Engineer: How can a helix cover hydrophobic side chains on strands and loops while satisfying the arginines and backbone groups beside them? That is the problem this site on a DUF3293 domain-containing protein from Actinomycetospora poses for a 70-residue minibinder.

Target: MPDPSGPPPRDERLAGYRRAQVVFTRPDGGRLTVRPAARPGPYPCGASPVHVLTAHNPGPERPGDAENRRRQRALEADLAAAGLTVVRAVASAPDGTHAEESAAVVGWDDAAALALARRHGQDALFRWSAEAWEVVPCDGGPPLRSGWTVERG

Starting binder: SIVEEIMKDARELIEKVKREGYVTREDKENAVSLKIFLTAEMFKAKKKGNKKIEKQIDELLEELEKILKA

Co-folded model of the target and the binder:
């Protein structure tokens, strides 16, 4: 039963990740936006990578807000059970649309982060290091690397 | 100023940890968040040539790293 209006192909979905921005937030409302760019920018975590994961909208699914929140709480519970330090983030299109609540984790093993993202049905995760901003496909394809900018607000 | 507020929050966390003698998971989460925001402020200070702010932030980032690794 082919559906010509079915979910976008894998490469198109990954291209969306490549254009995305990630906003880190403090409880007091402070915001910091990371966007892909040609050159590397500042990096806060030394030799430790940061992984940004979401449980929203697994694969082609687009559940409602309440279900996405439940999925994200389950992801956050998995992270807490692993004893990991989590910082709140939101991934979105450059104009802020298609926002997905996300969790940023510092100093975690790359394979473990990918396994968790796969378990939550995700196409990719973001990996941030002193060398690159990366979209890392959960299916084992090569990372899509760039520099980045950091902007308050 | 915003940078002074972020630095104040970092000093308060560092003082709390020194006073209590242990680090909680919430303290580590706060430390990572503060490192992210202070790093953005460090970048701005470097572009402006504000060496005093650069040094102050550098010292705070070192202390926050100890909290994160505790």
């Amino acid at each position: 039963m082919p559906d010509p209006s079915g979910p976008p192909p894998r490469d198109e979905r990954l291209a969306g990740y490549r254009r995305a921005q990630v906003v880190f937030t403090r409880p007091d409302g402070g915001r910091l936006t990371v966007r892909p760019a040609a050159r590397p920018g500042p990096y806060p975590c030394g030799a430790s990578p940061v992984h940004v994961l979401t449980a929203h909208n697994p694969g082609p699914e687009r559940p409602g807000d309440a279900e996405n929140r439940r999925r994200q709480r389950a992801l956050e519970a998995d992270l807490a059970a692993a004893g990991l330090t989590v910082v709140r983030a939101v991934a979105s299109a450059p104009d802020g649309t298609h926002a997905e609540e996300s969790a940023a984790v510092v100093g975690w093993d790359d394979a473990a982060a990918l396994a968790l993202a796969r378990r939550h049905g995700q196409d990719a995760l973001f990996r941030w290091s002193a060398e690159a901003w990366e979209v890392v496909p959960c299916d084992g394809g090569p990372p899509l690397r760039s520099g980045w900018t950091v902007e308050r607000g | 100023s915003i940078v002074e507020e972020i630095m104040k929050d970092a000093r308060e966390l560092i003082e709390k940890v020194k006073r209590e003698g242990y680090v909680t998971r919430e303290d580590k989460e706060n430390a990572v968040s503060l490192k992210i925001f202070l790093t953005a402020e460090m970048f701005k200070a470097k572009k402006k040539g504000n060496k005093k702010i650069e040094k102050q932030i550098d010292e705070l980032l070192e202390e926050l790293e100890k909290i994160l690794k505790a």

Analyst: All structures and binding effects here are predictions, not experimental findings. The binder starts with helix 2 lying against the target, and its Asp9 and Glu41 form salt bridges with target Arg26 and Arg152, respectively. Each variant builds on, and is compared with, the best design so far.

Engineer: Do p.Ile2Lys, p.Ala40Met and p.Glu41Arg disrupt association with the target?

Analyst: Yes, predicted association weakens, and no reliable pose emerges. Binder Ala40 had rested on target Leu32, while binder Ile2 and Glu41 met target Arg152. Two new positive charges may repel that arginine.

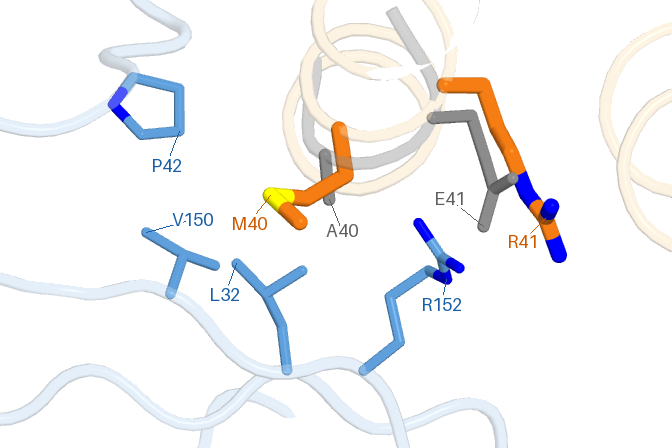
Binder p.Ala40Met and p.Glu41Arg near target Leu32 and Arg152, with old side chains gray, new ones orange and target residues blue. These views use one predicted model apiece and draw its polar contacts as dashes; a bond that most other predictions lack is treated as absent in the text.

Engineer: Could p.Leu34Glu, p.Phe37Tyr and p.Glu41Trp cost the binder some grip?

Analyst: Yes, the modelled grip loosens, leaving placement uncertain. Binder Leu34 only grazed target Arg26, but binder Phe37 nestled among target Thr25, Arg26, Gly30, Arg31 and Leu32. An added hydroxyl may fit poorly there, and tryptophan cannot keep position 41's salt bridge.

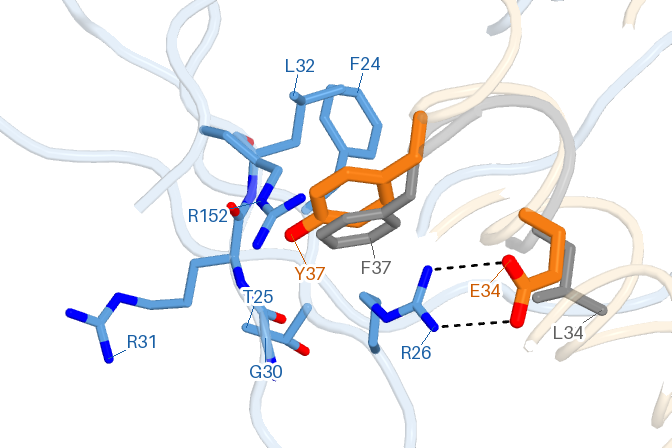
Binder p.Phe37Tyr and p.Leu34Glu near target Arg26 and Leu32.

Engineer: What happens to affinity with p.Arg25Lys, p.Lys28Arg and p.Phe37Asn?

Analyst: Predicted affinity falls, without a dependable pose. Binder Arg25 had hydrogen-bonded to target Ala80's backbone, and binder Lys28 brushed target Thr85. Losing the aromatic ring is a plausible cause, though it is not isolated.

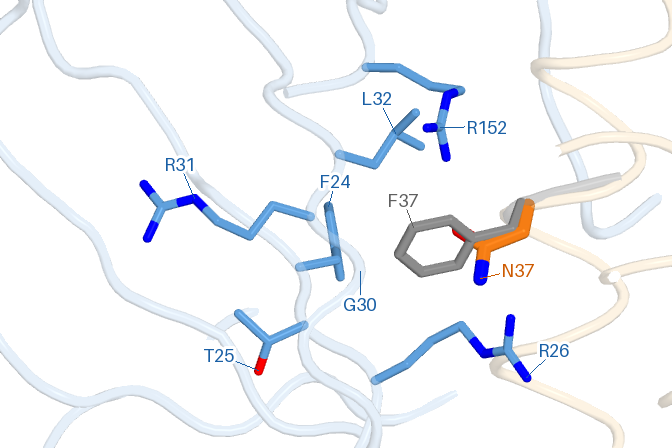
Binder p.Phe37Asn, overlaid on the earlier pose, near target Arg26 and Leu32.

Engineer: Do p.Ile6Leu, p.Arg25Gln and p.Glu26Lys disrupt association?

Analyst: No, predicted association improves greatly, and all three carry forward. Binder Gln25 trades target Ala80 for hydrogen bonds to target Thr85 and the Leu84 backbone, perhaps suiting a shorter amide. Target Arg26 gains packing from binder Leu6 and a hydrogen bond from binder Ser33. Binder position 26 makes no lasting contact either way. No single mutation can take the credit.

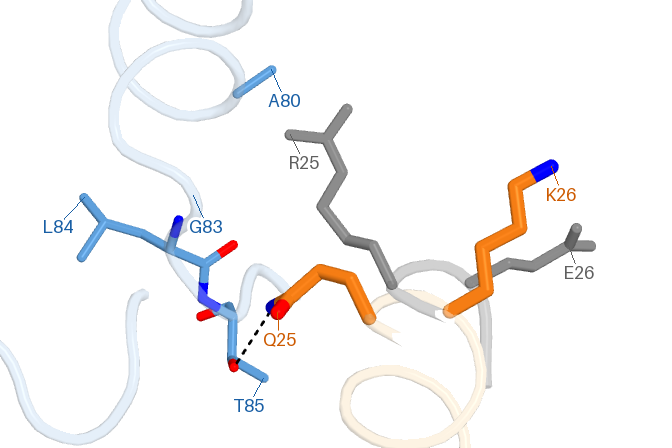
Binder p.Arg25Gln and p.Glu26Lys near target Ala80, Leu84 and Thr85.

Engineer: Could p.Gln25Asp, p.Lys35Met and p.Thr39Ile loosen the grip?

Analyst: Yes, the computed grip loosens sharply, and the pose is unresolved. Binder Lys35 and Thr39 had contacted target Pro44. Aspartate cannot donate hydrogen bonds as binder Gln25 can, and isoleucine may crowd the target loop.

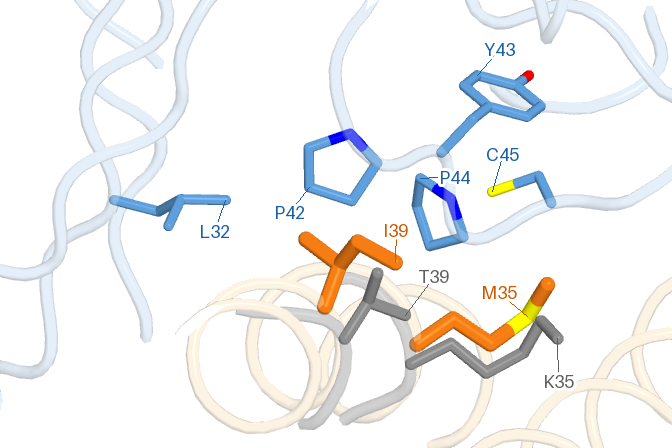
Binder p.Thr39Ile and p.Lys35Met near target Pro42 and Pro44.

Engineer: What does p.Glu5Lys do to affinity?

Analyst: Predicted affinity rises, and the mutation is kept. Binder Glu5 had no stable partner, whereas lysine packs against target Asp28 and forms a salt bridge. That pairing apparently outweighs binder Leu6's lost packing against target Arg26.

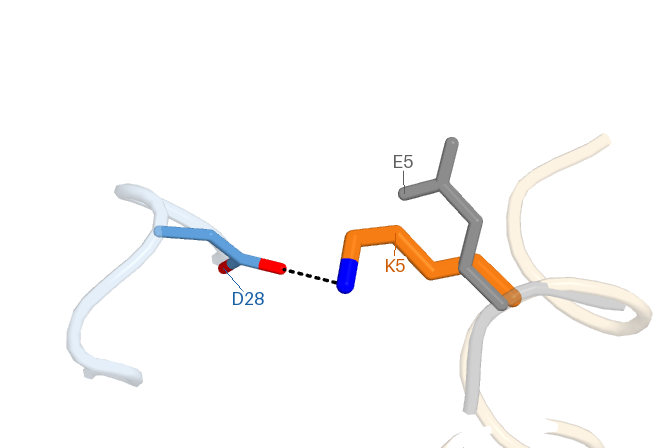
Binder p.Glu5Lys near target Asp28.

Engineer: Does p.Ser33Glu disrupt association?

Analyst: Yes, severely, in the prediction. Serine's hydrogen bond to target Arg26 gives way to salt bridges with target Arg26 and Arg152, but the binder sits differently. The longer side chain probably cannot fit the earlier arrangement.

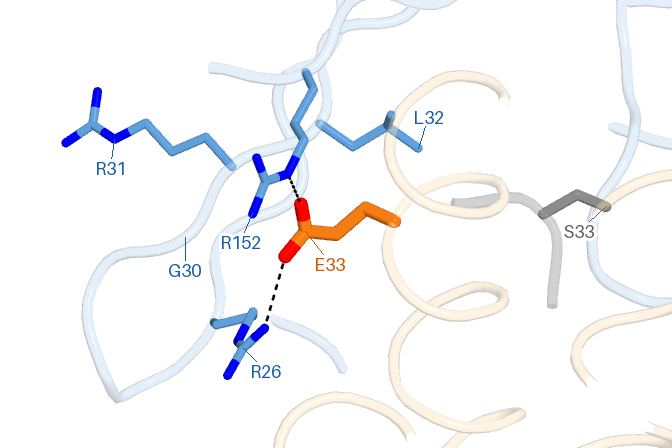
Binder p.Ser33Glu near target Arg26 and Arg152, with the old binder overlaid on the new pose.

Engineer: Could p.Ile36Phe cost some grip?

Analyst: Yes, much of the predicted grip goes. Isoleucine lay against target Phe24 and Pro44. Phenylalanine also reaches target Leu32, Cys45, Val87, Val106 and Trp128, but in an altered pose, suggesting that its bulk displaces the helix.

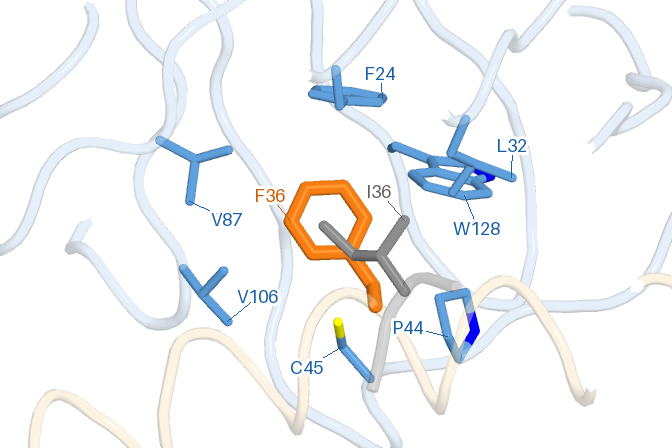
Binder p.Ile36Phe near target Phe24, Pro44 and Trp128.

Engineer: How does affinity respond to p.Glu29Asn?

Analyst: Computed affinity drops steeply, with no trustworthy placement. Glutamate lay along target Thr85 and Val86, and asparagine may lack the necessary reach or charge.

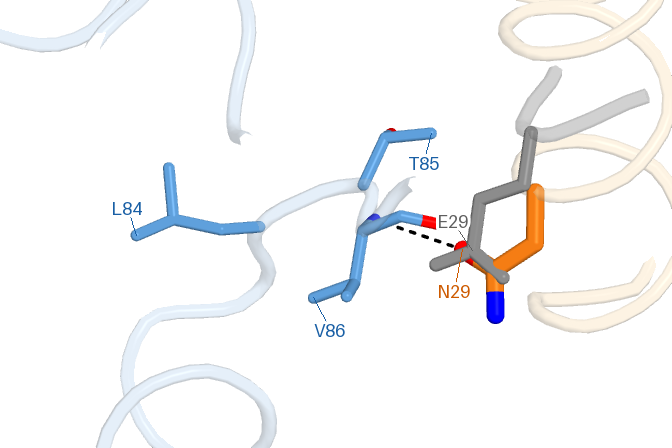
Binder p.Glu29Asn near target Thr85 and Val86.

Engineer: Do p.Glu29Trp, p.Ser33Gln and p.Lys44Asp disturb association?

Analyst: Yes, modelled association suffers badly, and docking is uncertain. Replacing binder Lys44 should relieve repulsion from target Arg152, but the two larger residues may spoil contacts with target Thr85, Val86 and Arg26.

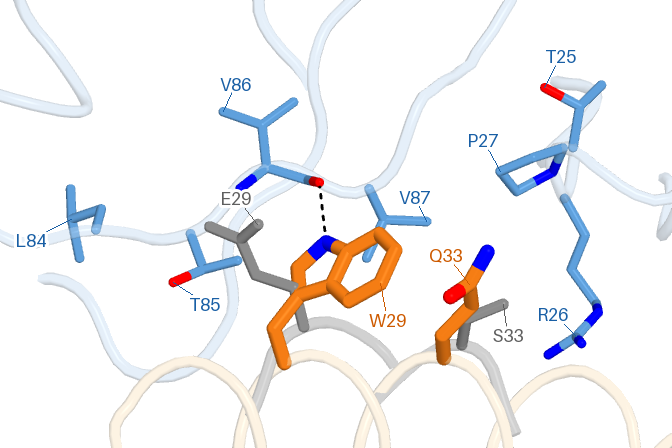
Binder p.Glu29Trp and p.Ser33Gln near target Arg26, Thr85 and Val86.

Engineer: Could p.Glu41Trp alone weaken the grip?

Analyst: Yes, the expected grip is far weaker, with no settled pose. Tryptophan adds bulk and removes the charge that paired with target Arg152, suggesting that this salt bridge matters.

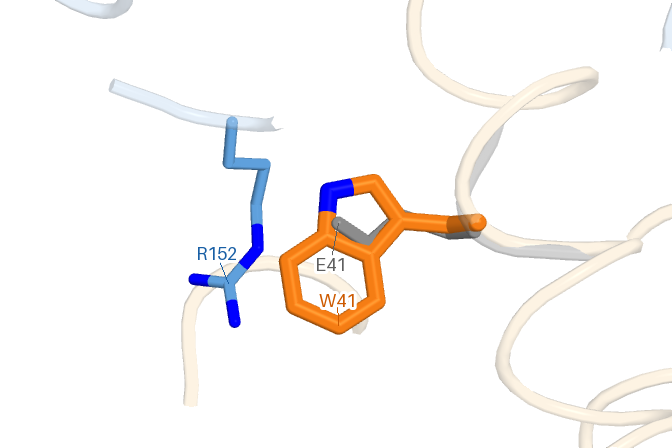
Binder p.Glu41Trp, overlaid on the earlier pose, near target Arg152.

Engineer: What happens to affinity with p.Thr39Leu?

Analyst: Predicted affinity plunges, and the binder cannot be placed reliably. Threonine fitted against target Pro42 and Pro44, where leucine may be too large.

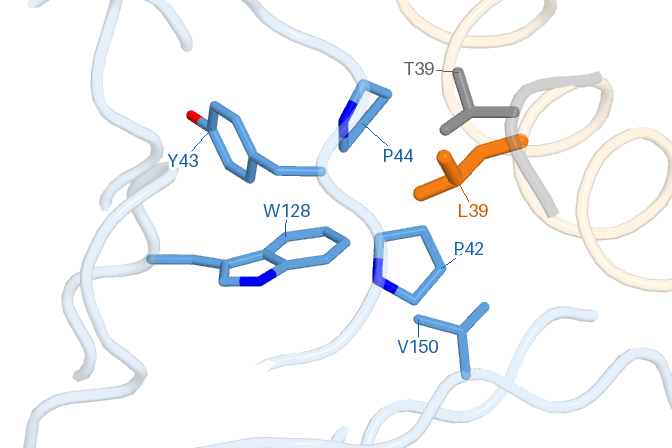
Binder p.Thr39Leu near target Pro42, Tyr43 and Pro44.

Engineer: Do p.Val32Ala, p.Ser33Tyr and p.Thr39Ile disrupt association?

Analyst: Yes, computed association is far poorer, and the pose is unclear. Alanine offers less surface to target Val87 and Val106, while tyrosine and isoleucine may crowd target Arg26 and the loop prolines. Their effects cannot be separated.

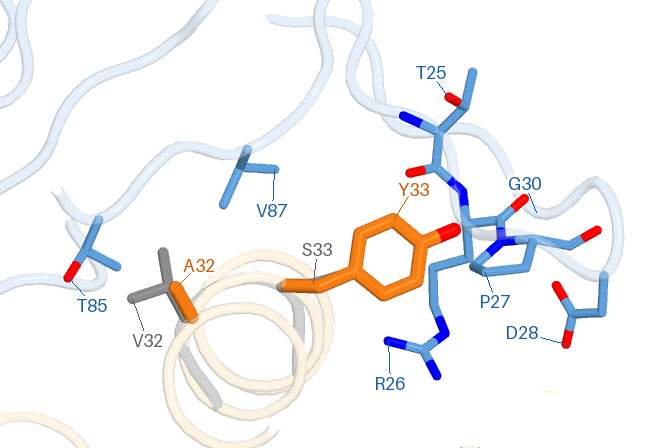
Binder p.Ser33Tyr and p.Val32Ala, overlaid on the earlier pose, near target Arg26 and Val87.

Engineer: Could p.Lys35Met alone cost some grip?

Analyst: No, the predicted grip tightens, and methionine stays. It loses lysine's hydrogen bond to target Pro44's backbone but keeps the packing, perhaps sparing the cost of burying a charge. Binder Thr39 gains contact with target Tyr43, binder Asp9 no longer sits close to the like-charged target Asp28, and binder Lys69 loses a hydrogen bond to target Ser48. The earlier setback involving this methionine probably came from its companion mutations.

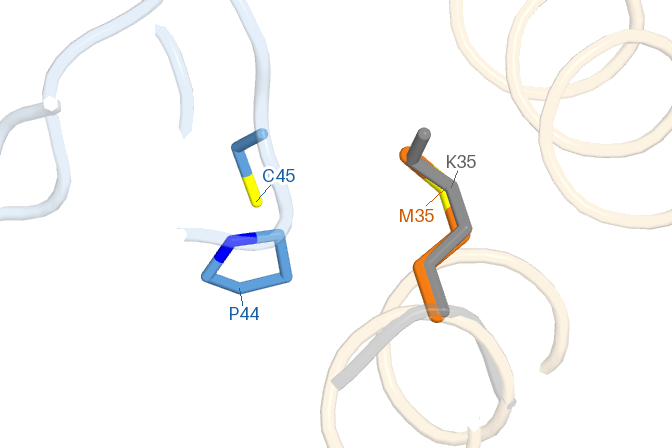
Binder p.Lys35Met near target Pro44 and Cys45.

Engineer: What does p.Glu29Gln do to affinity?

Analyst: Modelled affinity falls sharply. Glutamine keeps the contact with target Thr85 and the hydrogen bond to target Val86's backbone, but loses packing against that valine, and binder Asp9 again nears target Asp28. These small shifts do not fully explain the loss.

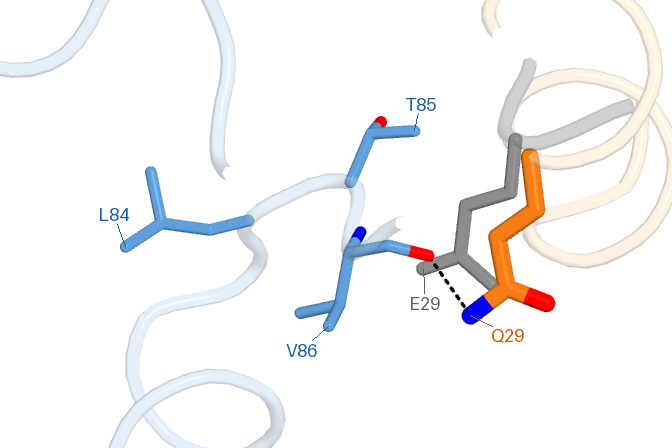
Binder p.Glu29Gln near target Thr85 and Val86.

Engineer: Do p.Gln25Lys, p.Val32Gln and p.Phe43Gln disrupt association?

Analyst: Yes, predicted association is much weaker. The new glutamines add hydrogen bonds to target Thr85, Val106 and Val150, but binder positions 25 and 29 lose theirs. The new bonds may not repay the cost of stripping water from polar groups at hydrophobic spots.

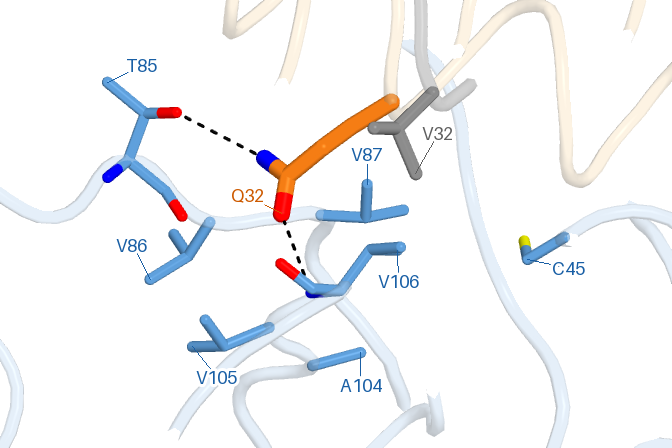
Binder p.Val32Gln near target Thr85, Val87 and Val106.

Engineer: Could p.Phe37Glu loosen the grip?

Analyst: Yes, the computed grip loosens drastically, leaving no convincing pose. The ring had lain among target residues including Phe24, Arg26, Leu32 and Arg152. Despite the nearby arginines, a carboxylate seems unable to replace that broad packing.

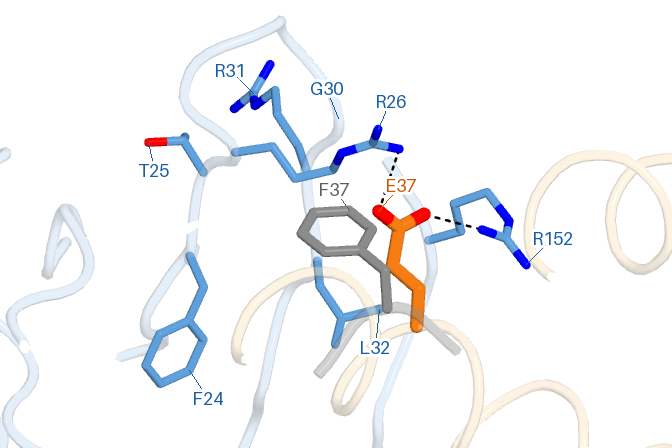
Binder p.Phe37Glu near target Phe24, Arg26, Leu32 and Arg152.

Engineer: How does affinity respond to p.Lys28Tyr?

Analyst: Predicted affinity drops greatly, and placement is doubtful. Lysine only skimmed target Thr85, so the contacts do not explain this.

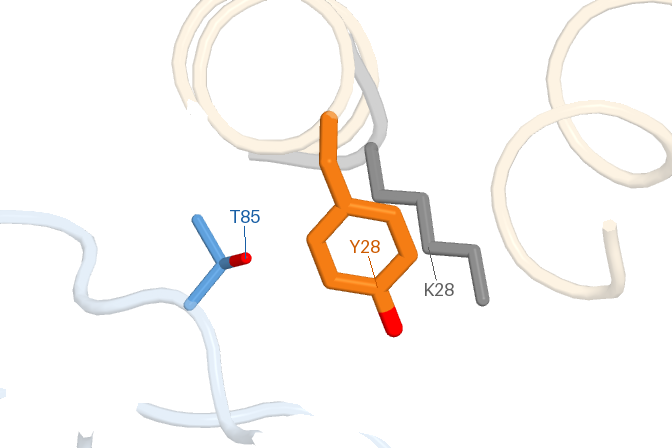
Binder p.Lys28Tyr near target Thr85.

Engineer: Which design is best overall?

Analyst: The one combining p.Glu5Lys, p.Ile6Leu, p.Arg25Gln, p.Glu26Lys and p.Lys35Met. It ranks far above the start, with a confidently predicted interface.

Its sequence: SIVEKLMKDARELIEKVKREGYVTQKDKENAVSLMIFLTAEMFKAKKKGNKKIEKQIDELLEELEKILKA

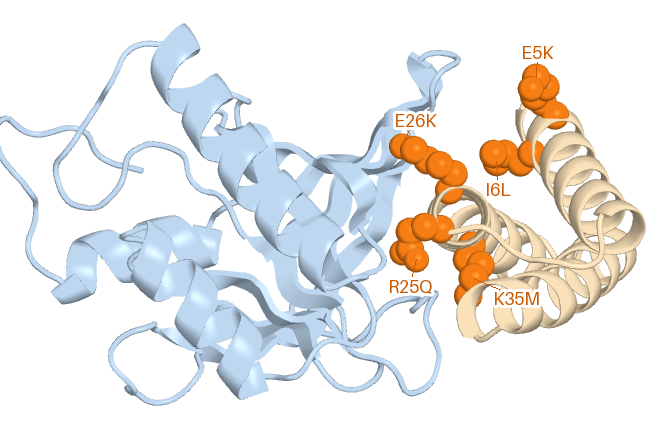
The final complex, with the target pale blue, the binder pale orange and side chains differing from the start as orange spheres.

Engineer: What does this target want from a binder?

Analyst: The predictions favor a closely fitted hydrophobic face on helix 2. Binder Phe37 spreads its ring across the target strands, binder Val32 meets target Val87 and Val106, and binder Met35, Ile36 and the compact Thr39 settle around target Pro44.

Around that face, they favor binder acids at 9 and 41 for target Arg26 and Arg152, and a small hydrogen-bonding serine at binder position 33. Binder Gln25 and Glu29 suit the target's Leu84 to Val86 stretch. Binder Lys5 is also favored, though its salt bridge is not among the final contacts.

They disfavor extra bulk at binder positions 33, 36 and 39, tyrosine at 28, and losing the ring at 37 or the glutamate at 29 or 41. Added contacts that come with a shifted pose do not improve predicted binding here.